The target is the phosphonate C-P lyase system protein PhnG from Staphylococcaceae, possibly just one domain of it.

Target sequence: MNKKRWTSLFIKYGKEEATDFLDTYRNAVPFQIISEPTEGLTMIKVREHAENSLFYIGEMLVTETKIRQEQTIGLGVVKGSNRNLSMAVAFIDLCFSLDLLTDELEQILESLEVKEAAYIEARTQEILKTKVDFDMMAE

Starting nanobody (VHH), numbered sequentially along the chain: QVQLQESGGGLVEAGGSLRLSCLGSGLFLAYRDTGWFRQAPGKEREFVASIRFSTKNTNYADSVKGRFTISRDNAKNTVYLQMSSLKPEDTAVYYCAGRRRRRGYVWGQGTQVTVSS

A model of the two together, with the target as the first chain:
Amino acid sequence: MNKKRWTSLFIKYGKEEATDFLDTYRNAVPFQIISEPTEGLTMIKVREHAENSLFYIGEMLVTETKIRQEQTIGLGVVKGSNRNLSMAVAFIDLCFSLDLLTDELEQILESLEVKEAAYIEARTQEILKTKVDFDMMAE
Amino acid sequence: QVQLQESGGGLVEAGGSLRLSCLGSGLFLAYRDTGWFRQAPGKEREFVASIRFSTKNTNYADSVKGRFTISRDNAKNTVYLQMSSLKPEDTAVYYCAGRRRRRGYVWGQGTQVTVSS
């Protein structure tokens, strides 16, 4: 599972699981904070299909954290103002890079995939209901 | 890189006991599995004992169950093998080892254990 995928799962479905993981394991995998959790703005970029060019369409608030264990860096960038989640994502990134606690992390991610599947199913049913209601109103 | 140093090997009479120590550097005890292997002359290296970091579960080769005990001391970054009721068949070079999920083993230099009859 790549970093974009597992980061999305934690941010969308596993905020508590991410912060609990950090609290549980931070003493076993000690790290230095290089950049404290800090809010900032990042440019939103869209790749235009026909020209393969990047266009800027706005700015987004993020919280960013950078930590280190010896020569290994962990980075946590999350949407919005959430310092605890940013730190937790940085720690999870560090653990994956060190190849530590990956069995625990994969168990958590599997449970988050189940949550995602349930959410998608429920949303799909709501969309189908809305489409039917709209078609009836147009009549 | 993690570096491993074994100590405690030597010559002991059958029925005797020895305690092996493995001092590791860095995050050795946070590795997925840490433990011991051994290799007798002319034989392949064989598993002896291990501890899983996350569950703290221990595992032993059938040939040493009930006689050997693996343990660790996190404060000293050290893994131990307490060997009791030693037999001449336990004669081997004992290697401390650690493994992460996606990477191969890290090995110590080995310590000789010789059990005389």

Every structure and binding outcome here is a computed prediction, with no affinity measurement behind it.

Q: What does R100G do in the binder's CDR3?

A: Predicted affinity decreases sharply. In the starting design, R100 hydrogen-bonds to the backbone of target L98 and lies against target D99 and L100. Glycine has no side chain for either job, which probably explains why the variant finds no reliable binding mode.

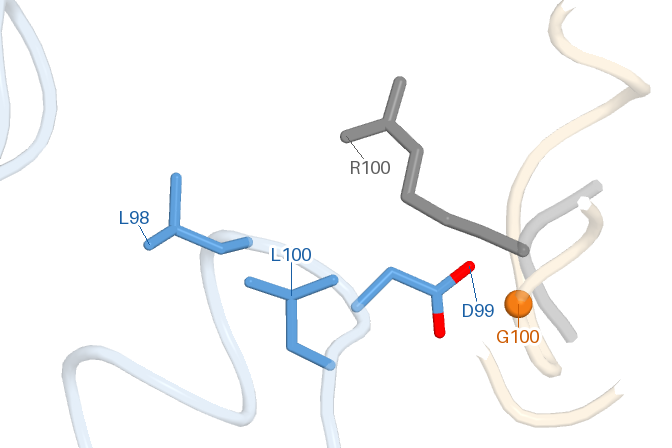
R100G beside target L98, D99 and L100, with the old side chain in gray, the new one in orange and target residues in blue. Here and below, any dashes link polar atoms that lie close in one sampled model; the description keeps to bonds found in a majority of the models.

Q: How does R101T, at the next CDR3 position, fare?

A: It is predicted to be harmless, with no real gain, so the starting design remains the current lead. Threonine gives up the arginine's salt bridges with target D103 and E106, keeps the main-chain hydrogen bond to target D99 and adds a hydrogen bond to target T102. The salt bridges seem replaceable, at least by another polar contact.

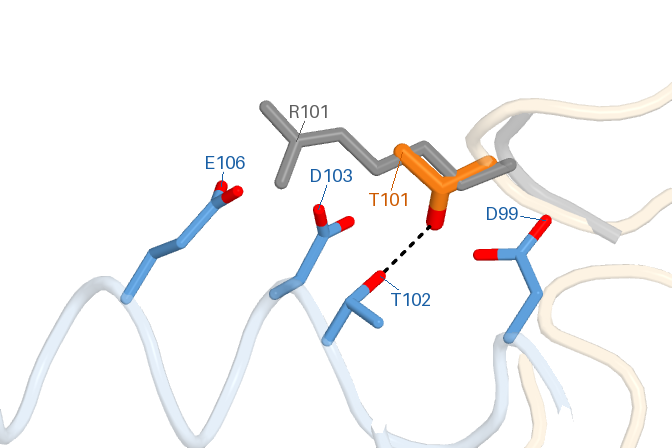
R101T with target D99, T102, D103 and E106.

Q: What about R102H, also in CDR3?

A: This variant is a better predicted binder and becomes the current lead. Like the arginine, histidine rests against target D99 and hydrogen-bonds to it through the main chain, but it adds a second hydrogen bond to that residue. The shorter side chain may hold a donor at a more suitable distance from the aspartate.

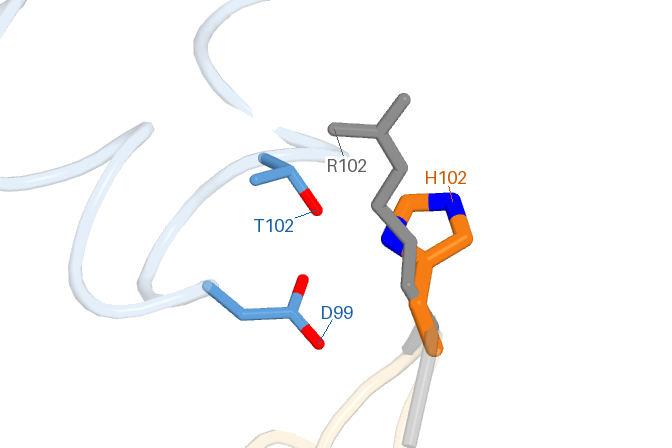
R102H with target D99 and T102.

Q: What happens when A30L and R32P are made together in CDR1?

A: The pair is predicted to be very harmful. In the current lead, A30 touches target L100 and R32 forms a salt bridge with target D103, whereas the variant cannot be placed on the target with confidence. Proline removes the charge and restricts the backbone, a plausible cause, but this variant cannot separate the two mutations.

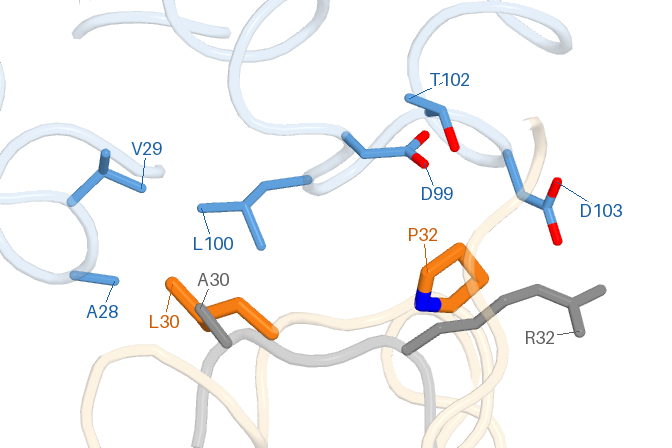
A30L and R32P with target A28, V29, D99, L100, T102 and D103.

Q: How does the current lead respond to L29F in CDR1?

A: It becomes a far poorer predicted binder, with no dependable pose. Binder L29 has no consistent contact with the target, so lost contacts do not explain the result. The larger ring might disturb the shape of this version of the loop.

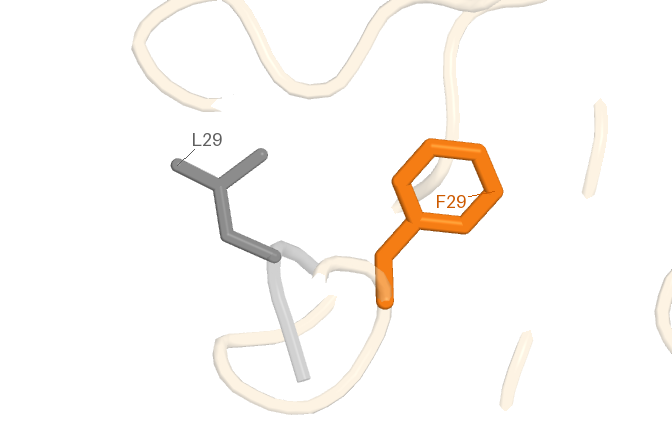
L29F, with no target residue near enough to be drawn.

Q: What is the effect of Y31E in CDR1?

A: Predicted affinity decreases greatly, and the complex no longer models convincingly. Binder Y31 leans on target L100, as do binder L27, A30 and R100. Glutamate probably suits this spot badly because it replaces a broad ring with a negative charge beside a nonpolar side chain, on an already acidic surface.

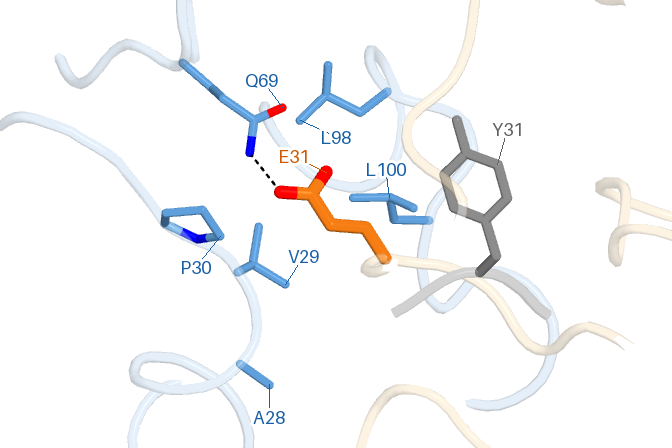
Y31E with target A28, V29, P30, Q69, L98 and L100.

Q: What comes of R52Y in CDR2?

A: The mutation is predicted to be harmful. The arginine only grazes target D103, and tyrosine makes no lasting contact with the target. Charges attract over a distance, so even a peripheral arginine may contribute near this acidic patch.

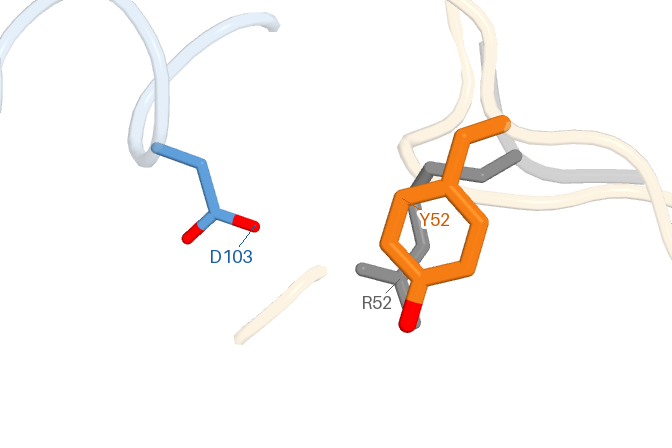
R52Y with target D103.

Q: What does H102P do in CDR3?

A: It gives a much poorer predicted binder, whose placement on the target is uncertain. Binder H102 makes two hydrogen bonds to target D99, one through its main chain. Proline has neither a backbone NH nor a polar side chain, so it likely forfeits both and may also bend the loop.

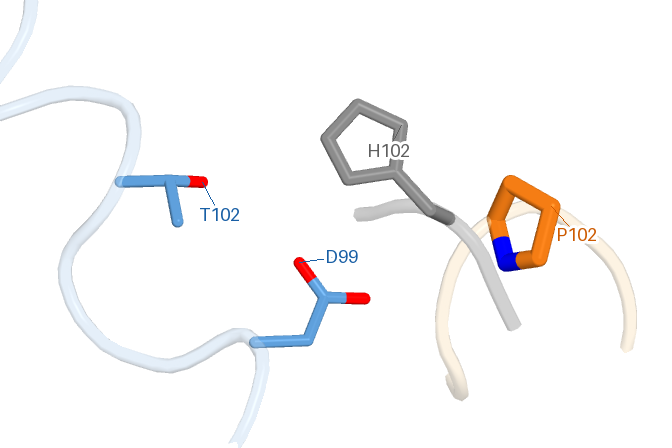
H102P laid onto the earlier design's pose, with target D99 and T102.

Q: How does F53W in CDR2 compare with the current lead?

A: Predicted affinity decreases. In the current lead, F53 sits against target Y25 and L101. Tryptophan keeps both and also reaches target A28 and E104, but binder L27 loses touch with target P30. The bigger ring may shift the binder, so that a wider footprint comes with a less comfortable fit.

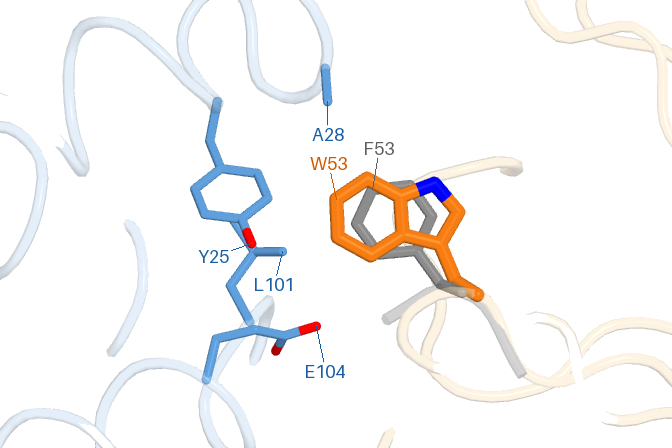
F53W with target Y25, A28, L101 and E104.

Q: What follows from combining A30L in CDR1 with R101K in CDR3?

A: The combination is predicted to be helpful, and this variant becomes the current lead. Leucine keeps the alanine's contact with target L100 and extends to target A28, covering more nonpolar surface. Lysine retains the salt bridge with target E106 but not the one with D103.

Elsewhere, binder S54 now touches and hydrogen-bonds to target D103, and binder F53 meets target E104, while binder L27 parts from target P30 and Q69. Neither mutation can take sole credit. Since leucine is accepted here, R32P looks the likelier cause of the earlier pair's result.

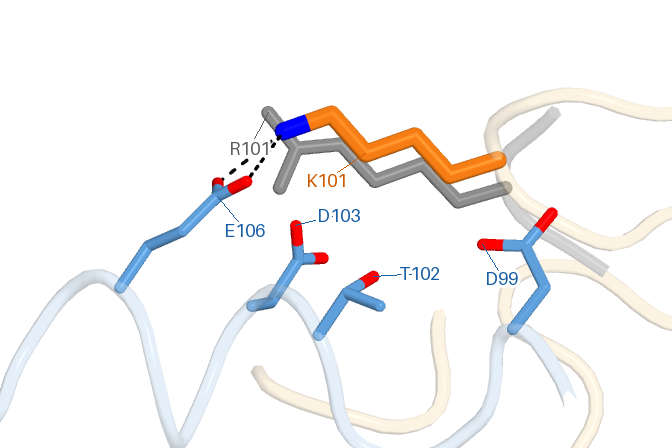
R101K with target D99, T102, D103 and E106.

Q: What happens with L30G and Y31G together in CDR1?

A: Predicted affinity decreases steeply, and no trustworthy pose emerges. Both original side chains cover target L100, and binder L30 also touches target A28. Two glycines strip away that nonpolar surface and probably loosen the loop, though the share of each is unknown.

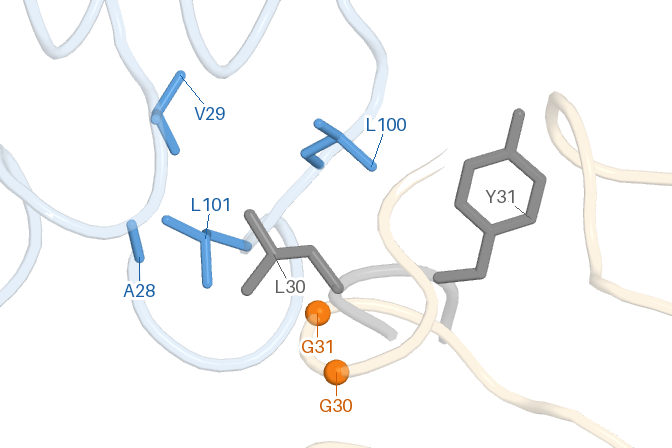
L30G and Y31G laid onto the earlier design's pose, with target A28, V29, L100 and L101.

Q: And L30T on its own?

A: This is a far poorer predicted binder. Threonine still touches target A28, but contacts target L101 in place of L100, and binder S54 loses its hydrogen bond to target D103. A short, polar side chain that branches next to the backbone seems a weak substitute for leucine on this nonpolar patch.

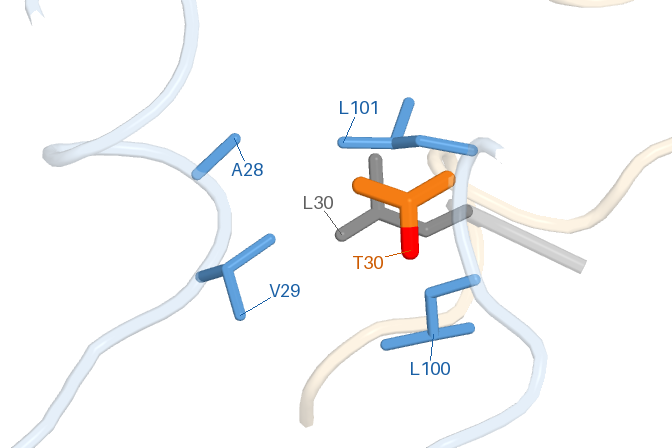
L30T with target A28, V29, L100 and L101.

Q: What does L29F do in the current lead, which now carries L30 and K101?

A: Here predicted affinity increases, and the variant becomes the current lead. Where leucine had no stable contact, phenylalanine settles against target A28, although binder L27 loses a contact with target V29. The same mutation was predicted to be very harmful alongside binder A30 and R101. Those two changes may have repositioned CDR1 enough for the ring to reach the target, so a mutation's value can depend on the rest of the sequence.

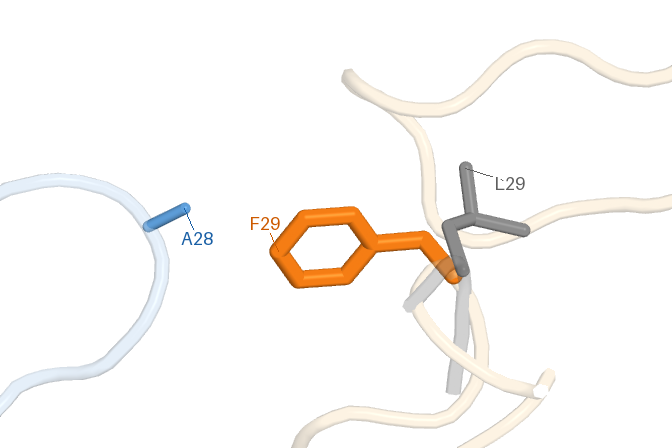
L29F with target A28.

Q: How does F53R in CDR2 fare?

A: It is predicted to be strongly harmful, leaving the binding mode unresolved. Binder F53 now lies against target L101 and E104. Arginine could in principle pair with the glutamate, but the ring's fit against the leucine appears to matter more. Together with the tryptophan result, this suggests a site suited to a nonpolar ring of moderate size.

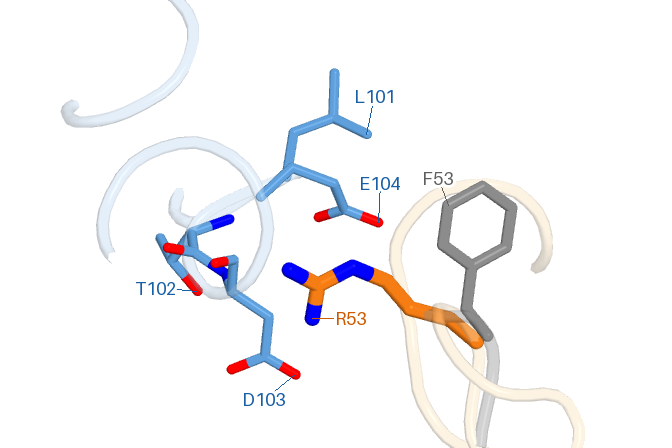
F53R laid onto the earlier design's pose, with target L101, T102, D103 and E104.

Q: What is the result of L30M in CDR1?

A: The variant is a poorer predicted binder. Methionine keeps leucine's contacts with target A28 and L100 and adds target V29 and L101, while binder F53 loses target E104. The longer, more flexible chain may cost more to hold in place, or may nudge CDR2 aside.

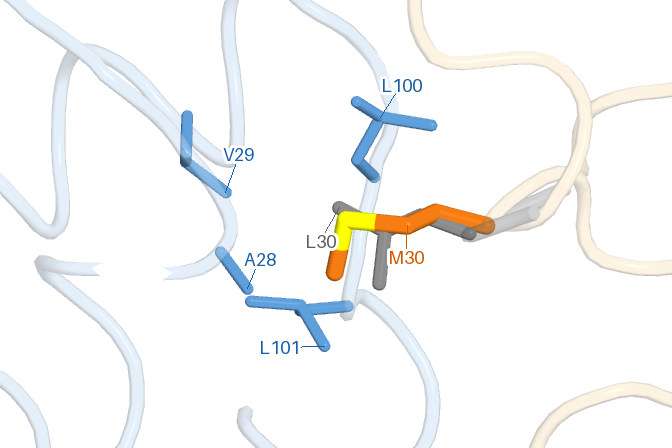
L30M with target A28, V29, L100 and L101.

Q: What about L30Y at the same position?

A: Predicted affinity decreases by a wide margin. Tyrosine touches target A28 but loses L100, and binder F29 also comes away from target A28. A new main-chain hydrogen bond from binder R103 to target D99 does not make up for this. The ring is probably too bulky to sit where leucine does.

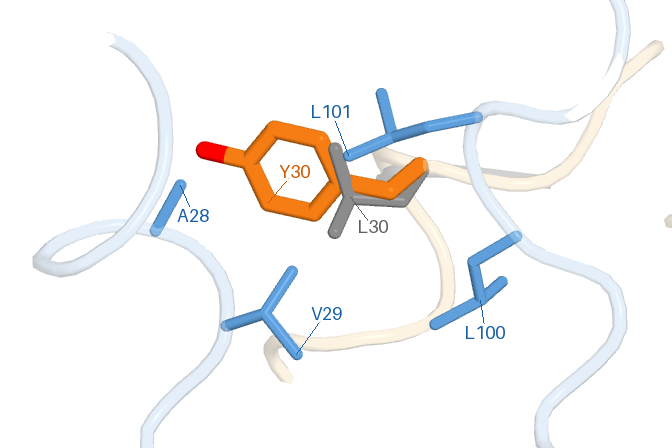
L30Y with target A28, V29, L100 and L101.

The best design overall carries L29F, A30L, R101K and R102H. It is a far better predicted binder than the starting nanobody, and its interface is modelled with confidence.

Final sequence: QVQLQESGGGLVEAGGSLRLSCLGSGLFFLYRDTGWFRQAPGKEREFVASIRFSTKNTNYADSVKGRFTISRDNAKNTVYLQMSSLKPEDTAVYYCAGRRKHRGYVWGQGTQVTVSS

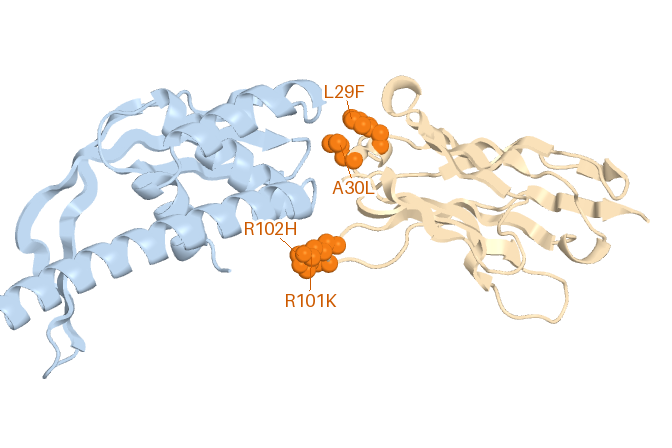
The whole final complex, with the target in pale blue, the binder in pale orange and the side chains that differ from the start as orange spheres.

Q: What does this target want from a binder?

A: The predictions favor nonpolar side chains around target A28, L100 and L101. Binder L27, L30 and Y31 gather on target L100, with leucine preferred to threonine, methionine or tyrosine at position 30. Phenylalanine is favored at binder position 53, against target L101, and at position 29, against target A28, though the latter is seen only with L30 and K101 in place.

Along the target's acidic stretch from S97 to E106, the predictions favor hydrogen-bond donors and positive charges. Binder R100 and R103 bond to the backbone of target L98 and S97, respectively, while binder K101 and H102 hold target D99 through their main chains, with histidine adding a further bond. Binder R32 and S54 engage target D103, and the nearby binder R52 is preferred to tyrosine. Binder position 101 is more forgiving: lysine pairs with target E106, but threonine does about as well as arginine.

The predictions argue against proline at binder position 102 and probably 32, glycine at 100 or at 30 and 31 together, glutamate at 31 and arginine at 53. They also disfavor extra bulk for its own sake, since tryptophan at 53 and methionine at 30 each touch more of the target yet lower predicted affinity.